The target was a rhodanese domain-containing protein from Geobacteraceae.

Target sequence: MASDLAVSTDWVWERIKEGEPLFFIELHHPGDADYAVHRVRGGLRVDFDEARRQLPEFPRDRLVVVVSALPNDEPALELAAWLKENGLQARTLAGGLAAYLEAGLPAQEVPAARDMTRNRGE

Starting minibinder: SAKVEAILRAIDRQEIGLEEAGQIIALAPNPEEDLEELKKASPARADDIIGYYLEYRKYLEEEAQ

Co-folded model of the target and the binder:
């Protein structure tokens, strides 16, 4: 079931406190460019197509946590299921980025203007 | 190298972010070697970290005027 992939913010925090290596994918749409955007610290910020193209580069030796920056968790659940079908240890954070931030998990503030200068191309 | 391994470990533990990683490399003695090792060790995040490195290098060059 899709809900079997979801984990709580407490579940994630316990692993962070123990020093477990985690690979966060922050799933978003273009155009959420508020200059005071808070992000998952150290997370890879991608849309669904970018995540699929980058699959060979994702780590297989640690848990991958997909955090939705979208209005609901459905796209993150779909991506996590797809990653799992492709051999990754993938879960989603229930409640997405909003829950991540409300729980006080390690975050980074990125001004919107600086976001436009990121070198993500090839 | 021990430096790149420490940076990646800190990212994975959410102790630093990708921008801080790029800044650390920008201030290091051998940034080109660090970036090449980073590309091999963490390809998925390397582009973002390199981008932050380049932005910080430009900032430092402009401040040196």
């Amino acid at each position: 079931m899709a809900s079997d992939l979801a984990v709580s913010t407490d579940w994630v925090w316990e692993r962070i406190k123990e020093g477990e290596p985690l690979f966060f994918i922050e799933l978003h749409h273009p155009g959420d460019a508020d200059y005071a955007v808070h992000r998952v610290r150290g997370g890879l910020r991608v849309d669904f197509d970018e995540a699929r193209r980058q699959l060979p580069e994702f780590p297989r030796d640690r848990l991958v946590v997909v955090v939705s920056a979208l209005p609901n968790d459905e796209p993150a659940l779909e991506l996590a299921a797809w990653l799992k079908e492709n051999g990754l240890q993938a879960r989603t954070l229930a409640g997405g980025l909003a829950a991540y931030l409300e729980a006080g998990l390690p975050a980074q503030e990125v001004p919107a203007a600086r976001d436009m200068t990121r070198n993500r191309g090839e | 190298s021990a430096k790149v391994e420490a940076i990646l470990r800190a990212i994975d533990r959410q102790e630093i972010g990708l921008e801080e990683a790029g800044q650390i490399i920008a201030l290091a003695p051998n940034p080109e070697e660090d970036l090449e090792e980073l590309k091999k060790a963490s390809p998925a995040r390397a582009d973002d970290i390199i981008g932050y490195y380049l932005e910080y290098r430009k900032y430092l060059e402009e401040e040196a005027q």

Every structure and binding outcome described here was computed rather than measured.

The first step changed binder Arg13 to His, in helix 1. Put simply, the binder was predicted to stick far more tightly. Histidine kept arginine's packing and backbone hydrogen bond to target Gly19, and also rested against target Pro21. A compact polar side chain may suit this target loop better than a long cation. The variant became the current lead.

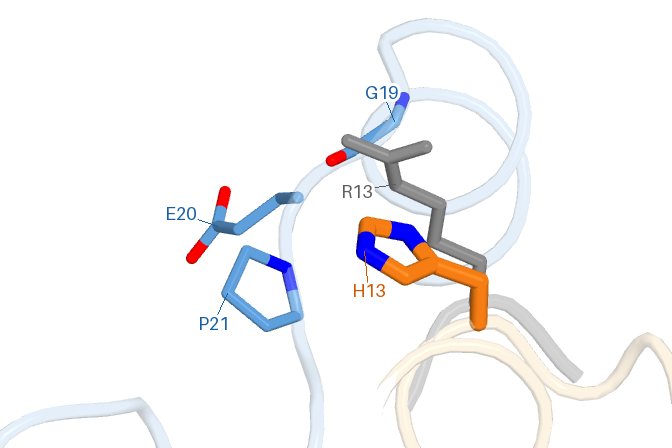
Arg13 to His, with the old side chain gray, the new one orange, and target Gly19, Glu20 and Pro21 blue. In every panel, a dashed line is a polar contact in that particular model; the text counts only contacts that most of the models share.

For the binder carrying Glu20 to Ser and Arg45 to Glu, predicted association was strongly disfavored relative to the current lead. Glu20, in helix 2, had only grazed target Gln108, whereas Arg45, in helix 4, had lain against target Phe23. The variant could not be placed reliably, and neither substitution could be blamed alone.

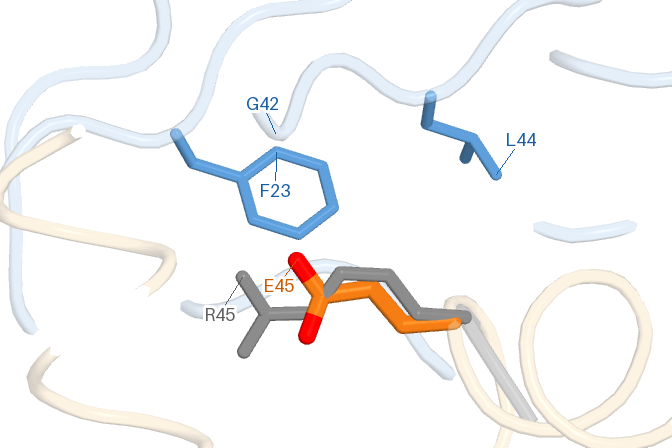
Binder Arg45 to Glu, overlaid on the earlier pose, with target Phe23, Gly42 and Leu44.

Changing binder His13 to Gly together with Arg45 to Tyr seemed to hurt predicted binding badly. No dependable binding mode emerged. Glycine removed the ring that had met target Gly19 and Pro21, while tyrosine might have fitted poorly beside target Phe23, but the effects were not separable.

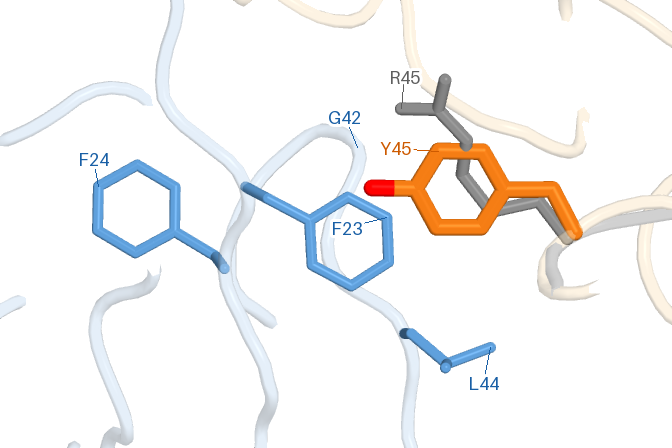
Binder Arg45 to Tyr, overlaid on the earlier pose, with target Phe23, Phe24, Gly42 and Leu44.

For binder Glu19 to Arg, in helix 2, the computed call was far worse. The glutamate had merely brushed target Gln108, yet reversing its charge left the binder's position uncertain. So faint a contact did not explain the loss.

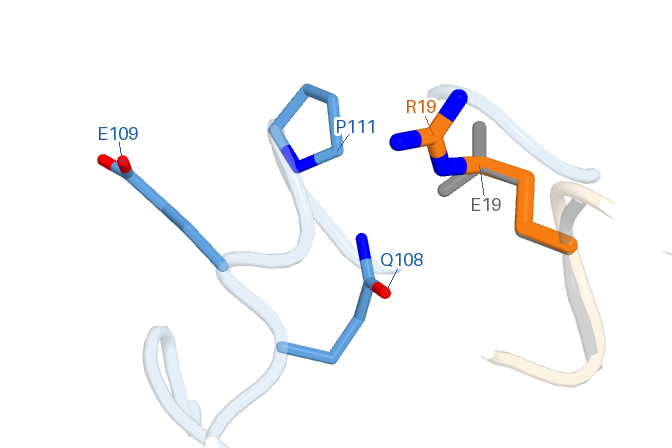
Glu19 to Arg, overlaid on the earlier pose, with target Gln108, Glu109 and Pro111.

With Leu18 to Thr introduced in helix 2, the binder's predicted affinity fell sharply. Leucine had packed against target Gly42, whereas threonine only skimmed Gly42 and Gln108. The binder shifted, bringing its Tyr52 against target Arg114. Glycine leaves the backbone exposed, and the shorter, more polar threonine probably covered that surface less well.

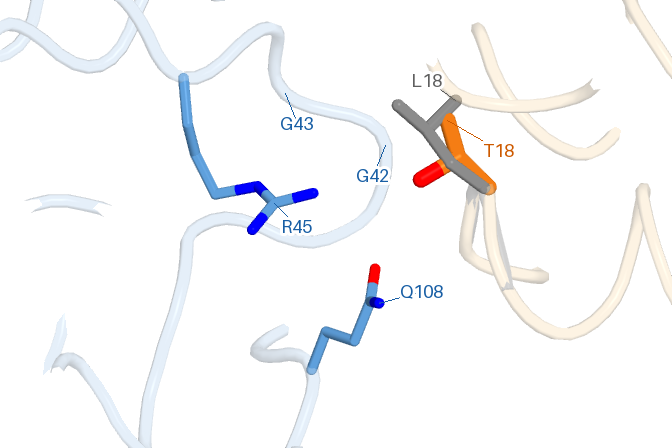
Leu18 to Thr, with target Gly42, Gly43, Arg45 and Gln108.

With Leu18 to Val, the binder was expected to bind far less tightly. No convincing complex was obtained. Because valine is nonpolar, polarity alone could not account for both results here. Valine and threonine are both short and branched at the beta carbon, suggesting that leucine's reach toward target Gly42, or its greater preference for helices, mattered.

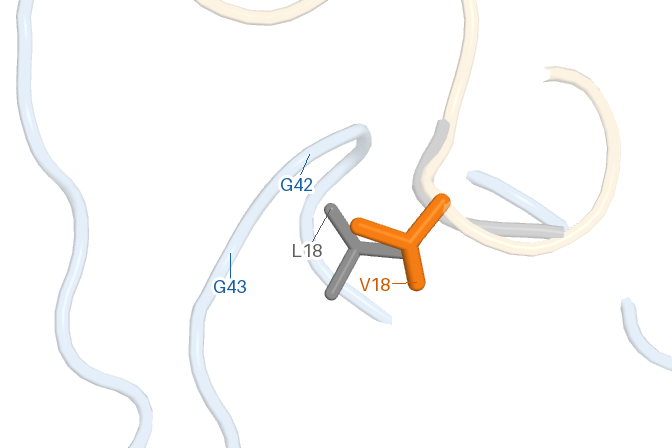
Leu18 to Val, with target Gly42 and Gly43.

The next step, His13 to Ala, made the modelled binder stick much less tightly. Its placement on the target became unreliable. Alanine favors helices, so the likelier problem was that a methyl group offered too little size or polarity at the target loop bearing Gly19 and Pro21.

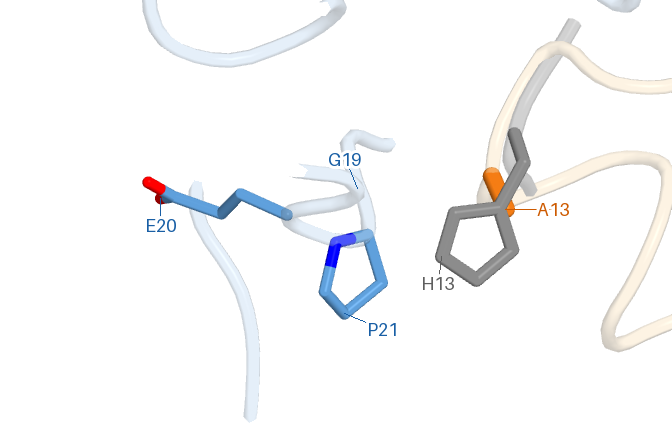
His13 to Ala, with target Gly19, Glu20 and Pro21.

For the binder carrying Ile16 to Tyr, in the loop after helix 1, computed association was heavily disfavored. Both side chains made only glancing contact with target Arg41 and Gly42, and binder Ala44 even gained a backbone hydrogen bond to target Glu57. The contacts left this result unexplained.

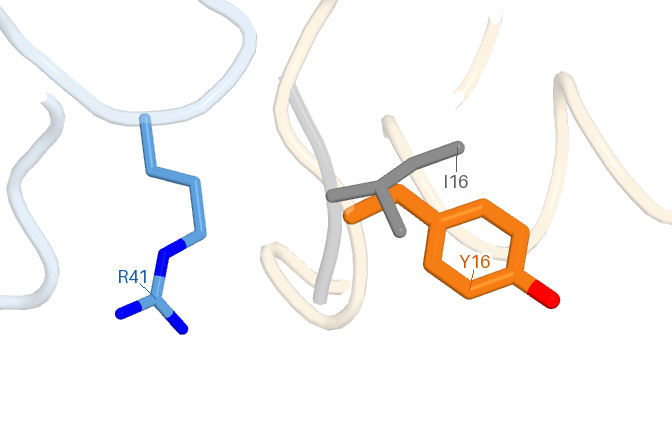
Binder Ile16 to Tyr, with target Arg41.

Changing binder Asp47 to Arg and Leu54 to Lys, both in helix 4, seemed to help predicted binding. Neither original residue had touched the target consistently. Arg47 now formed a salt bridge with target Glu57, while Lys54 just reached target Asn119. The new charge pair was a plausible contributor, although neither substitution was tested alone. Both were carried into the current lead.

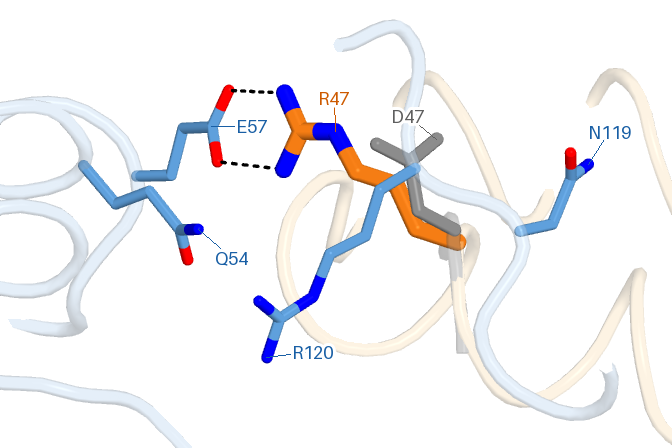
Asp47 to Arg, with target Gln54, Glu57, Asn119 and Arg120.

For binder Arg45 to Val, the prediction was far worse. Arginine had packed against target Phe23, and with valine no trustworthy arrangement was found. Arginine's long chain and flat, charged tip can both lie against an aromatic ring, which short, branched valine presumably could not match.

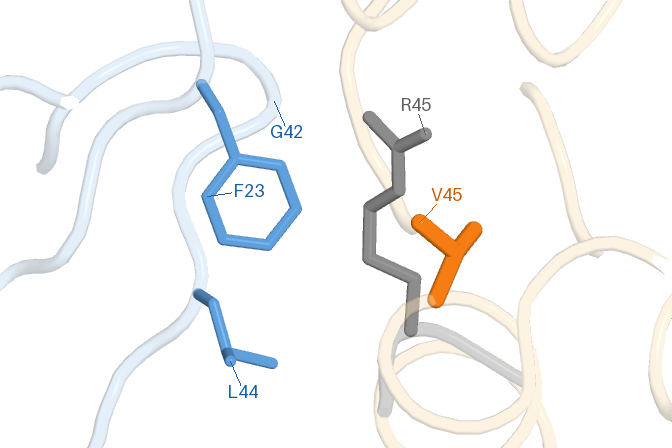
Binder Arg45 to Val, overlaid on the earlier pose, with target Phe23, Gly42 and Leu44.

With Asp48 to Gln introduced in helix 4, the binder's predicted affinity rose. Aspartate had scarcely met target Leu44 and Asn119. Glutamine packed against target Leu44 and Arg118 and hydrogen-bonded to the backbone of target Arg45, so the longer, neutral amide apparently suited this strand. Elsewhere, binder Glu19 gained a salt bridge to target Arg45 and a hydrogen bond to target Gln108, and binder Tyr52 gained a hydrogen bond to that same arginine. Binder Leu18 lost its packing on target Gly42. This variant became the current lead.

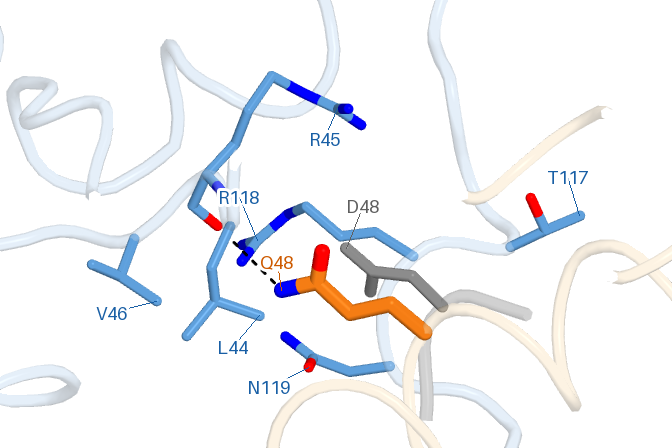
Asp48 to Gln, with target Leu44, Arg45, Arg118 and Asn119 among the residues drawn.

With Glu55 to Asp, in helix 4, the binder was expected to bind about as tightly. Glutamate had packed against and hydrogen-bonded to target Thr117, but lay near the like-charged target Asp115. Aspartate only brushed target Asn119 and Arg120. Lost contact and relieved repulsion may have cancelled, and Glu55 was retained.

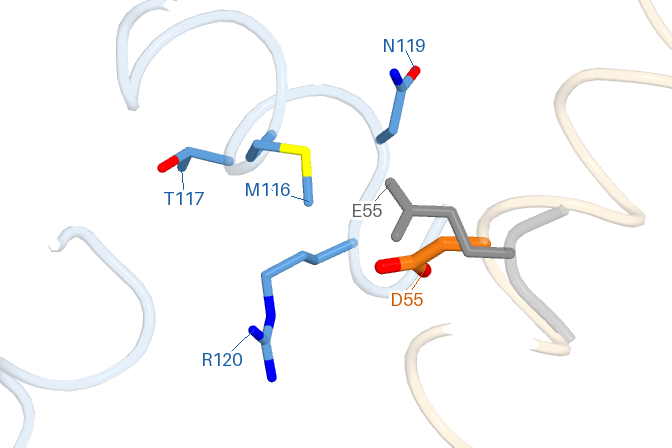
Glu55 to Asp, with target Met116, Thr117, Asn119 and Arg120.

Put simply, His13 to Asn left the modelled binder sticking much as before. Asparagine touched target Gly19, Glu20 and Pro21 only lightly, and binder Glu19 lost its hydrogen bond to target Gln108. Histidine's particular contacts thus appeared dispensable when another medium-sized polar residue took its place. The current lead kept His13.

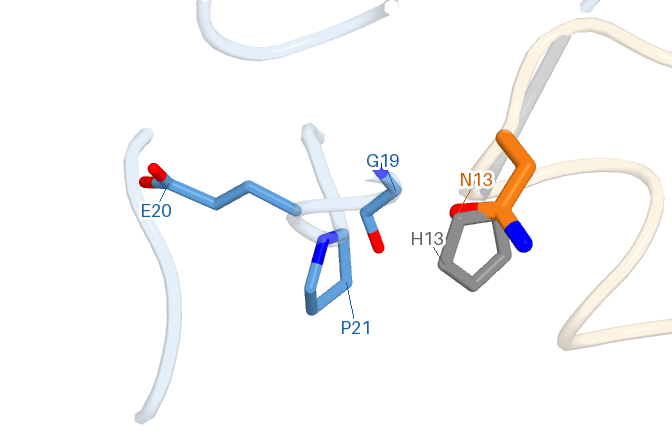
His13 to Asn, with target Gly19, Glu20 and Pro21.

For the binder carrying Asp12 to Tyr and Ile50 to Ser, predicted association was strongly disfavored. Asp12, in helix 1, had packed against target Pro21, shared a backbone hydrogen bond with Leu22 and formed a salt bridge with Arg62. Binder Ile50, in helix 4, had covered target Gly121. The variant had no reliable placement, and either substitution or both could have been responsible.

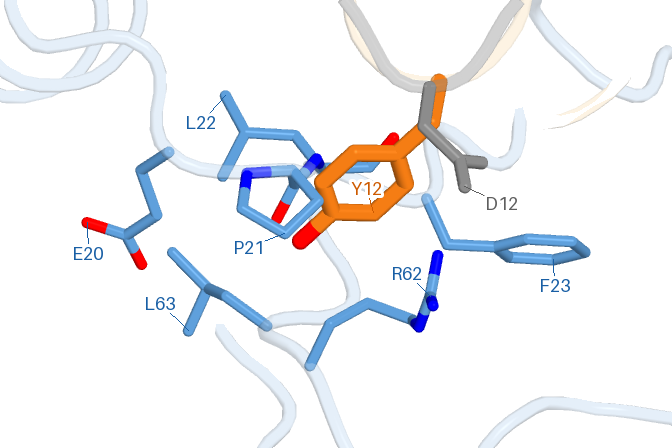
Asp12 to Tyr, overlaid on the earlier pose, with target residues including Pro21, Leu22 and Arg62.

The binder substitution Asp12 to Trp seemed to hurt predicted binding severely. Tryptophan lay against target Pro21 and Arg62, but the salt bridge and the backbone bond to target Leu22 disappeared. Binder Leu18 and Ala44 gained packing, while His13 lost its contact with target Pro21, Glu19 its bridge to target Arg45, and Ala44 its backbone bond to target Glu57. Added bulk apparently could not replace a small, well-placed acid.

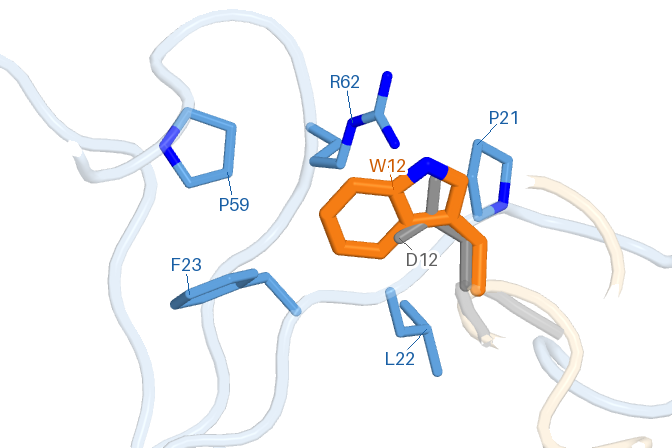
Asp12 to Trp, with target Pro21, Leu22, Phe23, Pro59 and Arg62.

For binder Glu19 to Arg, now made in the current lead, the computed call was worse. Here glutamate had formed salt bridges with target Arg39 and Arg45 and a hydrogen bond with Gln108, despite lying near target Asp115. Arginine instead rested on target Pro111. The two target arginines probably favored an acid, consistent with the earlier result for this substitution.

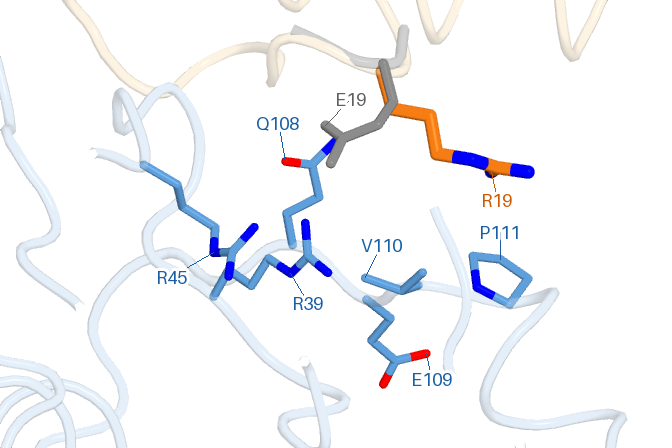
Glu19 to Arg, with target residues including Arg39, Arg45, Gln108 and Pro111.

The best design of the series combined Arg13 to His, Asp47 to Arg, Asp48 to Gln and Leu54 to Lys. It was predicted to bind far better than the start, with a confidently modelled interface.

Final minibinder: SAKVEAILRAIDHQEIGLEEAGQIIALAPNPEEDLEELKKASPARARQIIGYYKEYRKYLEEEAQ

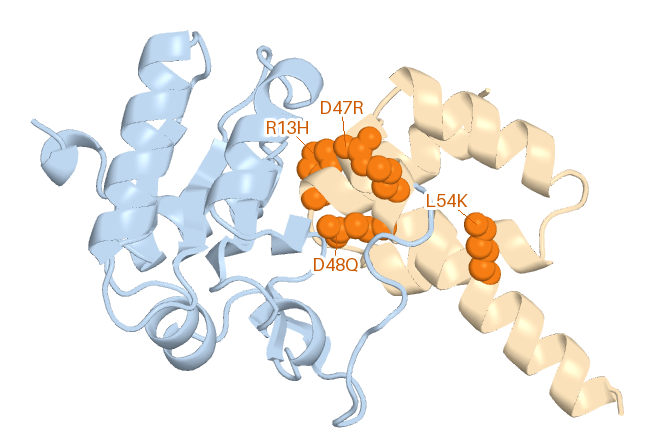
The final complex, with the target pale blue, the binder pale orange and side chains differing from the start as orange spheres.

In and just after binder helix 1, the predictions favored a small acid at position 12 for target Arg62 and a medium-sized polar residue, His or Asn, at 13. Binder Ile11 and Gln14, never varied, supplied packing alongside them. In helix 2, they favored leucine at 18, which finally lay against target Leu44, and an acid at 19 facing target Arg39 and Arg45.

Along helix 4, they favored arginine at 45 against target Phe23 and glutamine at 48 beside target Leu44. Binder Arg47 and Lys54 were favored as a pair, the former bridging to target Glu57 and Glu122 and the latter bonding to the backbone of target Arg120. Binder Ala44, Ile50 and Tyr52 added further contacts, while position 55 accepted either acid. The predictions argued against bulky aromatics at binder positions 12 and 16, arginine or a very small residue at 13, short beta-branched residues at 18 and 45, and charge reversal at 19.